# Mutating a nanobody against HypA

The target is the hydrogenase maturation nickel metallochaperone HypA from Ravarandavirus: MIQPETGIADQDLIEFQGYITFDFQDLEQLAGTLEIEKSYAIALAVTLEVAGKCQVDFVAYHKCESGILSEVARNKIGQGFPLLPEICSSCGQEVTRANTEYSFLIKGVKP

The starting binder is a nanobody: EVQLVESGGGLVQPGGSLRLSCAASGFNFGDPNNIGWVRRAPGKGEELVARINTVSGSTSYADSVKGRFTISADISKNTAYLQMNSLRVEDTAVYYCAKLMHPGNSDLWVVQYWGQGTLVTVSS

Predicted complex (target, then binder):
Amino acid sequence: MIQPETGIADQDLIEFQGYITFDFQDLEQLAGTLEIEKSYAIALAVTLEVAGKCQVDFVAYHKCESGILSEVARNKIGQGFPLLPEICSSCGQEVTRANTEYSFLIKGVKP
Amino acid sequence: EVQLVESGGGLVQPGGSLRLSCAASGFNFGDPNNIGWVRRAPGKGEELVARINTVSGSTSYADSVKGRFTISADISKNTAYLQMNSLRVEDTAVYYCAKLMHPGNSDLWVVQYWGQGTLVTVSS
């Protein structure tokens, strides 16, 4: 396995950037589509964000009783874990660690 | 900015029909996207009633509306539709157009973006 800090290829950055849209996508889903490891995809995304080519967010989702995930908190990746609200604004239920999931989202930055 | 703008809600008698529209901007239906309709009725919370993949055309429906509701998408107009037939009083709700995705390894849908909602009232 290539470690993110030691093995980012320029060709991989170019290819990866070509799949980033100007709307937020789930980074793990994108990694699966490209058949690359999640940790490598995160390394590529962070590299592109430092270069000003994309934005990477860390997002918390409340698992509502309906089975729909609702966004309840979001930070840019460098700001760390987002602070969770007490109540999900979408369904009115209490937000807890047990009913919250997290993901990375990525979007391209328009020139 | 992603925007979803619903229209077509209103008052209808049981057994009637309505067609909801969702005009999207800030992203293209020609890219793989999942668009859905989520409804919110008093005391029931949110229910994802229909979903479509804008590229593959794959759909899914809640059991409560299966056979009565049809979701469709028009890539050229960047617009999704919900055809609601054989409406029942239980279908009364605010209907939201939603841009959906699966986060991480989850089988569940997340609503990335909500529309403003359009009220559908089914009453005699």

Numbering is sequential along each chain, and target residues always carry the label HypA. All structures, gains, losses and ties here are computational estimates, not measurements.

## The site

The nanobody works mainly through its third complementarity-determining region, CDR3. Pro103, Leu108 and Val110 cover a strand surface around HypA Tyr61 and Leu69, while Trp109 pairs backbones with HypA Leu69. Met101 rests against HypA Asp26 and Leu105. Other CDR3 residues make polar contacts with an acidic loop and helix running from HypA Asp23 to Gln29.

## Round 1: p.Asp31Asn and p.Tyr113Asn

The predicted effect of p.Asp31Asn with p.Tyr113Asn is that binding gets neither stronger nor weaker, so the start remains the running best. Position 31, in CDR1, has no lasting target contact either way. Asn113 gives up the tyrosine's hydrogen bond to HypA Asp23, which appears dispensable in this background.

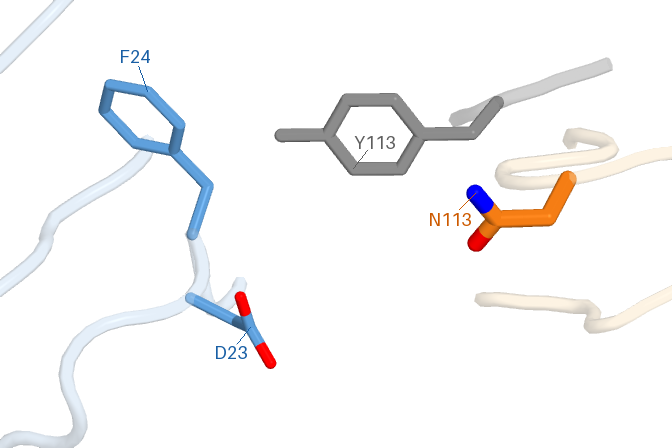
Mutation p.Tyr113Asn beside HypA Asp23 and Phe24, with the old side chain gray, the new one orange and target residues blue. The close-ups each come from a single predicted structure, whose polar contacts are dashed; some don't hold up in repeat predictions, and the text doesn't count them.

## Round 2: p.Leu108His and p.Tyr113His

With p.Leu108His and p.Tyr113His, modelled binding improves, and both are carried forward. His108 keeps leucine's packing against HypA Lys63, Gly67 and Leu69, adds HypA Ile68, and hydrogen-bonds to the HypA Cys64 backbone. His113 preserves the bond to HypA Asp23. A ring that both packs and hydrogen-bonds plausibly suits position 108, although either mutation could be responsible.

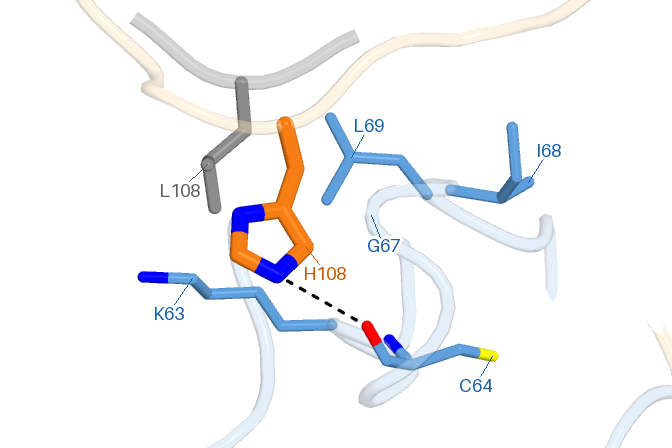
Mutation p.Leu108His with HypA Lys63, Cys64 and Ile68.

## Round 3: p.Met101Leu and p.His113Tyr

If we introduce p.Met101Leu and p.His113Tyr, we expect looser binding, so neither stays. Leu101 touches HypA Gln25 and Leu105 but misses HypA Phe24, which the longer methionine reaches in the running best. Tyr113 still bonds to HypA Asp23. Elsewhere, Asp107 loses a salt bridge to HypA Lys63 and His108 its bond to HypA Cys64, suggesting that CDR3 shifts.

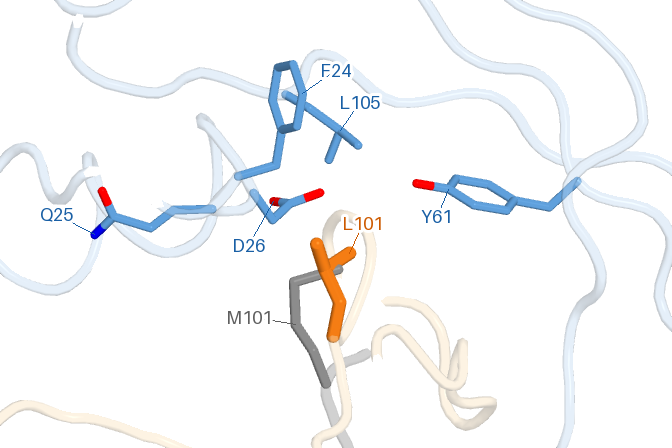
Mutation p.Met101Leu with HypA Phe24, Gln25 and Leu105.

## Round 4: p.Pro103Met and p.Gly104Asp

In silico, the p.Pro103Met and p.Gly104Asp variant's affinity is on par with the running best, which stands. Met103 reproduces proline's packing against HypA Tyr61, Leu69 and Ser103. Asp104 trades glycine's backbone hydrogen bonds to HypA Asp26 and Gln29 for contact with the like-charged HypA Glu28. That looks unfavorable, and the contacts leave the tie unexplained.

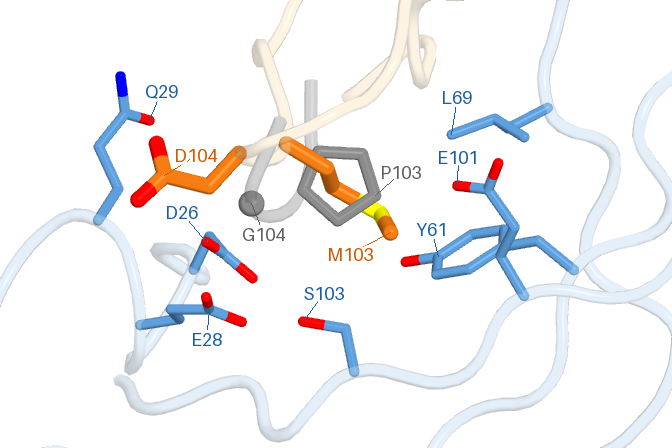
Mutations p.Pro103Met and p.Gly104Asp with HypA Glu28, Tyr61 and Leu69.

## Round 5: p.Ser106Glu and p.Val110Tyr

The p.Ser106Glu and p.Val110Tyr variant is one to drop: it is predicted to bind worse. Serine's hydrogen bond to HypA Glu101 disappears, and Glu106 finds no stable partner. Val110 contacts HypA Phe24, Tyr61 and Leu69, whereas Tyr110 retains only HypA Tyr61. Charge repulsion, an oversized ring or both may be at work.

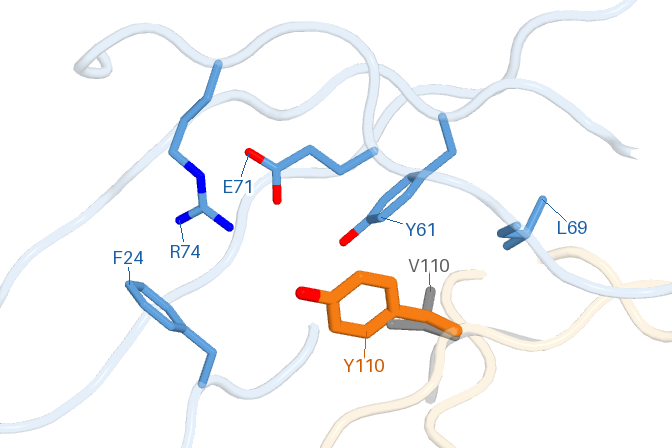
Mutation p.Val110Tyr with HypA Phe24, Tyr61 and Leu69.

## Round 6: p.Met101Arg and p.His113Lys

The expected effect of p.Met101Arg with p.His113Lys is weaker binding, and the pair is discarded. Arg101 gains a salt bridge to HypA Asp26 and a hydrogen bond to HypA Tyr61, but abandons HypA Phe24, Gln25 and Leu105. Lys113 lets go of HypA Asp23. Complementary charge apparently cannot make up for the lost contacts.

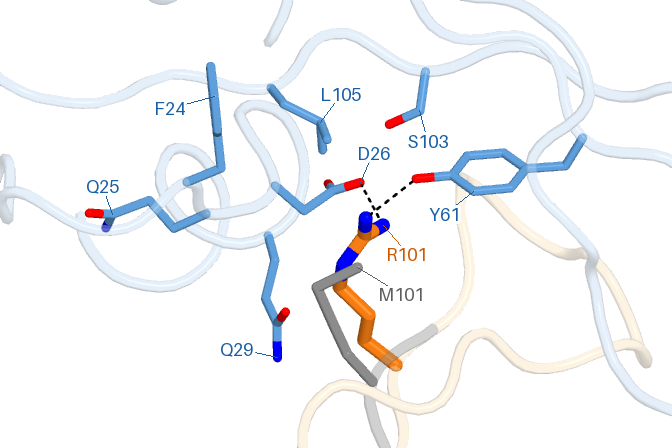
Mutation p.Met101Arg with HypA Asp26, Tyr61 and Leu105.

## Round 7: p.Met101Gln and p.Pro103Asn

With p.Met101Gln and p.Pro103Asn, computed binding deteriorates, leaving the running best in place. Gln101 only grazes the target and loses HypA Leu105, perhaps because an amide substitutes poorly for a nonpolar thioether. Asn103 still meets HypA Tyr61 and Leu69 and hydrogen-bonds to HypA Ser103, but neighboring Gly104 loses its backbone bonds.

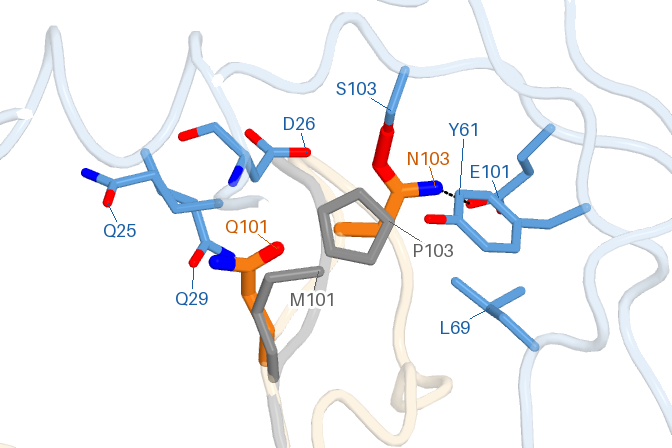
Mutations p.Met101Gln and p.Pro103Asn with HypA Gln25, Tyr61 and Ser103.

## Round 8: p.Pro103Asn and p.Val110Tyr

If we introduce p.Pro103Asn and p.Val110Tyr, we expect much looser binding, and neither is kept. The variant cannot be placed reliably, so its contacts are unknown. Both original residues lie against HypA Tyr61 and Leu69, and changing them together may disrupt that hydrophobic patch.

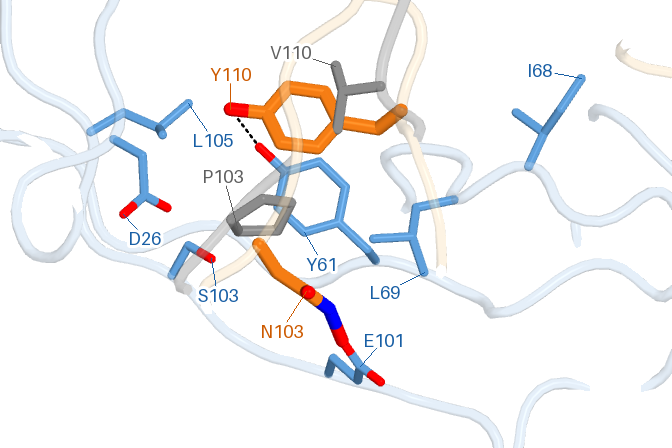
Mutations p.Pro103Asn and p.Val110Tyr with HypA Tyr61 and Leu69.

## Round 9: p.Trp109Leu and p.His113Asn

In silico, the p.Trp109Leu and p.His113Asn variant's affinity declines sharply, and it is set aside. Its binding geometry is uncertain. Trp109 pairs backbones with HypA Gly67 and Leu69, and His113 bonds to HypA Asp23. Since round 1 tolerates Asn113, suspicion falls on Leu109, though the backgrounds differ.

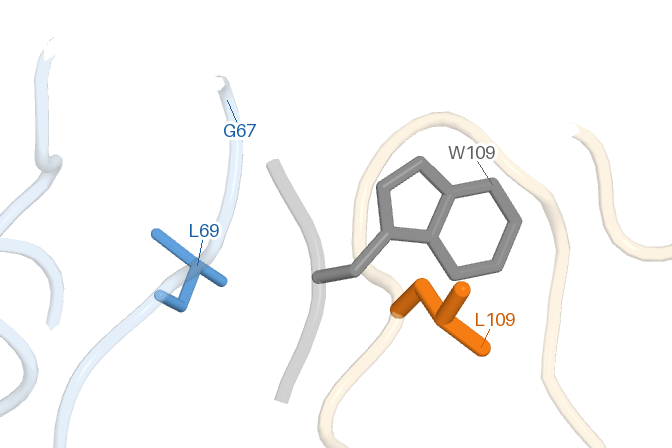
Mutation p.Trp109Leu with HypA Gly67 and Leu69.

## Round 10: p.Gly104Ala and p.Asp107Tyr

The p.Gly104Ala and p.Asp107Tyr variant is dropped, with far worse predicted binding. No dependable arrangement of the complex emerges. Tyrosine cannot replace aspartate's salt bridge to HypA Lys63, and alanine might disturb glycine's bonds to HypA Asp26 and Gln29. Because round 4 tolerates a larger residue at 104, the change at 107 is the likelier cause.

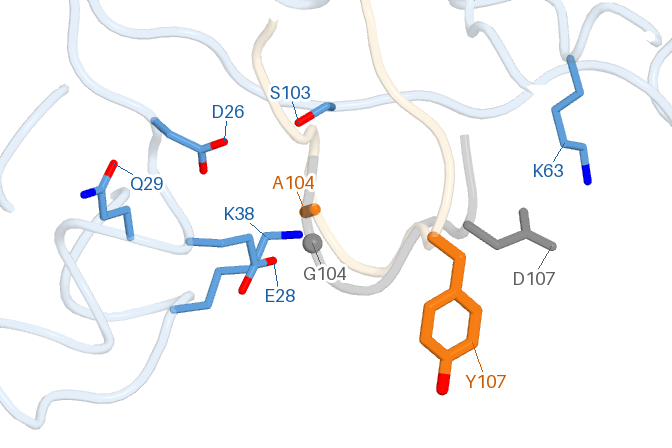
Mutations p.Gly104Ala and p.Asp107Tyr with HypA Asp26, Gln29 and Lys63.

## Round 11: p.Met101Phe and p.Val110Thr

The predicted effect of p.Met101Phe with p.Val110Thr is that binding gets weaker, so the running best holds. Phe101 lies against HypA Asp26 and Leu105, while Thr110 keeps HypA Tyr61 and Leu69 and hydrogen-bonds to the latter's backbone. Both positions lose HypA Phe24, and the Asp107 salt bridge breaks. These losses may outweigh the added bond.

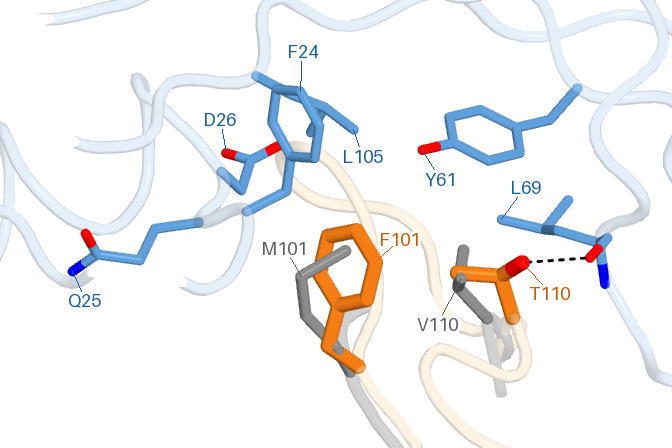
Mutations p.Met101Phe and p.Val110Thr with HypA Phe24, Leu69 and Leu105.

## Round 12: p.Ser106His and p.Val110Tyr

With p.Ser106His and p.Val110Tyr, modelled binding deteriorates, and neither advances. The structure is too uncertain to show what replaces serine's bond to HypA Glu101 or valine's packing. Tyr110 has now fared poorly alongside three different mutations, suggesting that this position has little room.

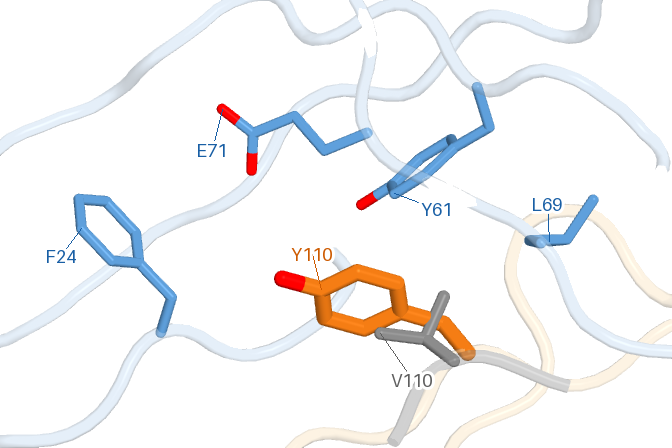
Mutation p.Val110Tyr with HypA Phe24, Tyr61, Leu69 and Glu71.

## Round 13: p.Pro103Arg and p.His108Met

If we introduce p.Pro103Arg and p.His108Met, we expect steady binding, and the running best is unchanged. Arg103 retains proline's packing and adds salt bridges to HypA Asp26, Glu28 and Glu101. Met108 packs like histidine but lacks its bond to HypA Cys64, and His102 and Gly104 lose their bonds to HypA Gln29. Gains and losses may cancel.

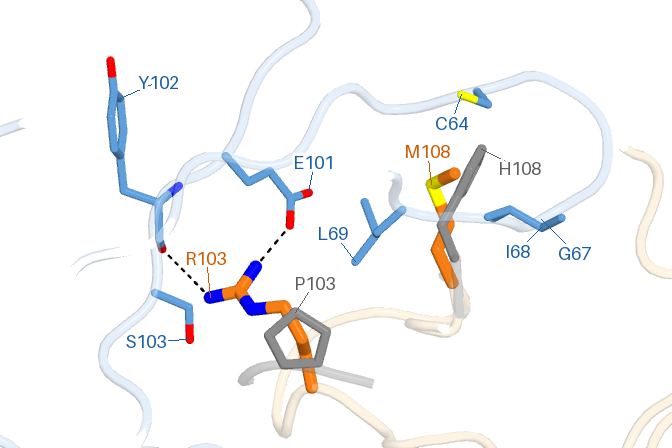
Mutations p.Pro103Arg and p.His108Met with HypA Cys64, Leu69 and Glu101.

## Round 14: p.Gly104Glu and p.His108Ile

In silico, the p.Gly104Glu and p.His108Ile variant's affinity declines, so it is not retained. Its contacts cannot be read with confidence. Isoleucine's side chain cannot hydrogen-bond to HypA Cys64, and Glu104 may be repelled by HypA Asp26 and Glu28. Rounds 4 and 13 tolerate similar changes, however, so this explanation is incomplete.

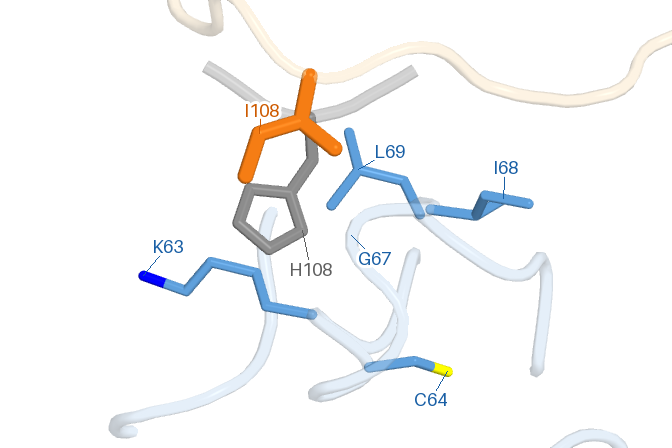
Mutation p.His108Ile with HypA Lys63, Cys64 and Ile68.

## Round 15: p.His102Arg and p.Trp109Tyr

The p.His102Arg and p.Trp109Tyr variant is a keeper: predicted to bind better, it becomes the running best. Arg102 loses histidine's hydrogen bonds to HypA Gln29 and merely brushes the target. Tyr109 maintains the backbone pairing with HypA Gly67 and Leu69. These contacts do not explain the gain, but comparison with round 9 suggests that an aromatic residue suits position 109.

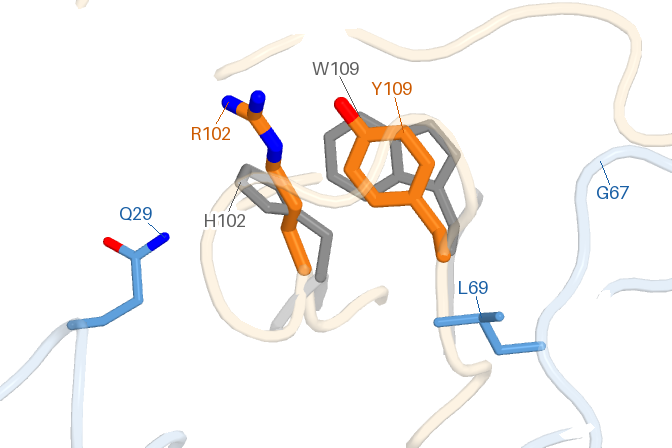
Mutations p.His102Arg and p.Trp109Tyr with HypA Gln29, Gly67 and Leu69.

## Round 16: p.Pro103Ile and p.Gly104Ser

The expected effect of p.Pro103Ile with p.Gly104Ser is stronger binding, and both are adopted. In this background proline touches only HypA Leu69, whereas Ile103 also reaches HypA Asp26 and Ser103. Ser104 keeps the backbone bond to HypA Asp26 and rests against HypA Glu28, while its hydroxyl bonds to HypA Asp26 and the HypA Gln29 backbone. Broader packing and a small hydrogen-bond donor may both help.

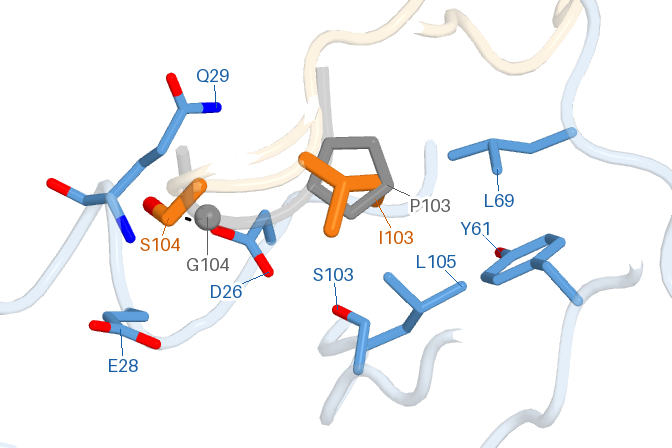
Mutations p.Pro103Ile and p.Gly104Ser with HypA Asp26, Gln29 and Leu69.

## The best design

The best design overall combines p.His102Arg, p.Pro103Ile, p.Gly104Ser, p.Leu108His, p.Trp109Tyr and p.Tyr113His. It is predicted to bind far better than the start, through a confidently modelled interface.

Its sequence is: EVQLVESGGGLVQPGGSLRLSCAASGFNFGDPNNIGWVRRAPGKGEELVARINTVSGSTSYADSVKGRFTISADISKNTAYLQMNSLRVEDTAVYYCAKLMRISNSDHYVVQHWGQGTLVTVSS

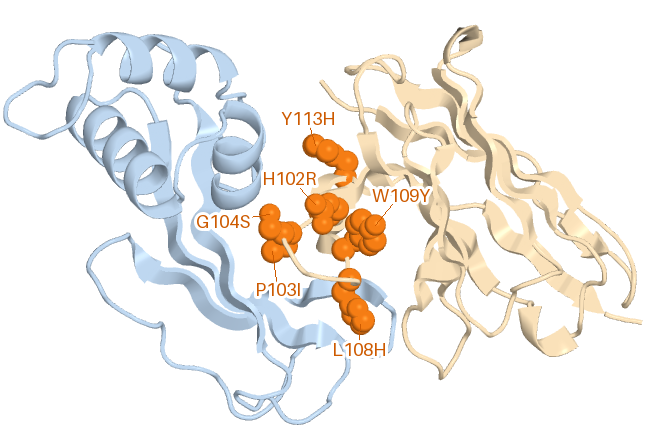
The whole complex, with HypA pale blue, the nanobody pale orange and side chains that differ from the start as orange spheres.

## What HypA wants from a binder

Because the mutations come in pairs, preferences at single positions are inferences. Along the target's strands, the predictions favor histidine at 108 for packing and hydrogen bonding, an aromatic residue at 109 where the backbones pair, and compact, nonpolar valine at 110. Methionine is preferred at 101, against HypA Gln25 and Leu105. Framework residues Val38, Glu46 and Leu48 add support from HypA Ser66 to Ile68.

Near the acidic loop and helix, the predictions favor hydrophobic Ile103 together with small, polar Ser104. They also favor keeping the polar partnerships: Lys99 and His113 with HypA Asp23, Ser106 with HypA Glu101, and Asp107 with HypA Lys63.

They argue against replacing Met101 or Val110, and more tentatively against leucine at 109, tyrosine at 107, and glutamate or histidine at 106. Although the site is acidic, new salt bridges bring no predicted gain in variants that also give up existing packing or hydrogen bonds.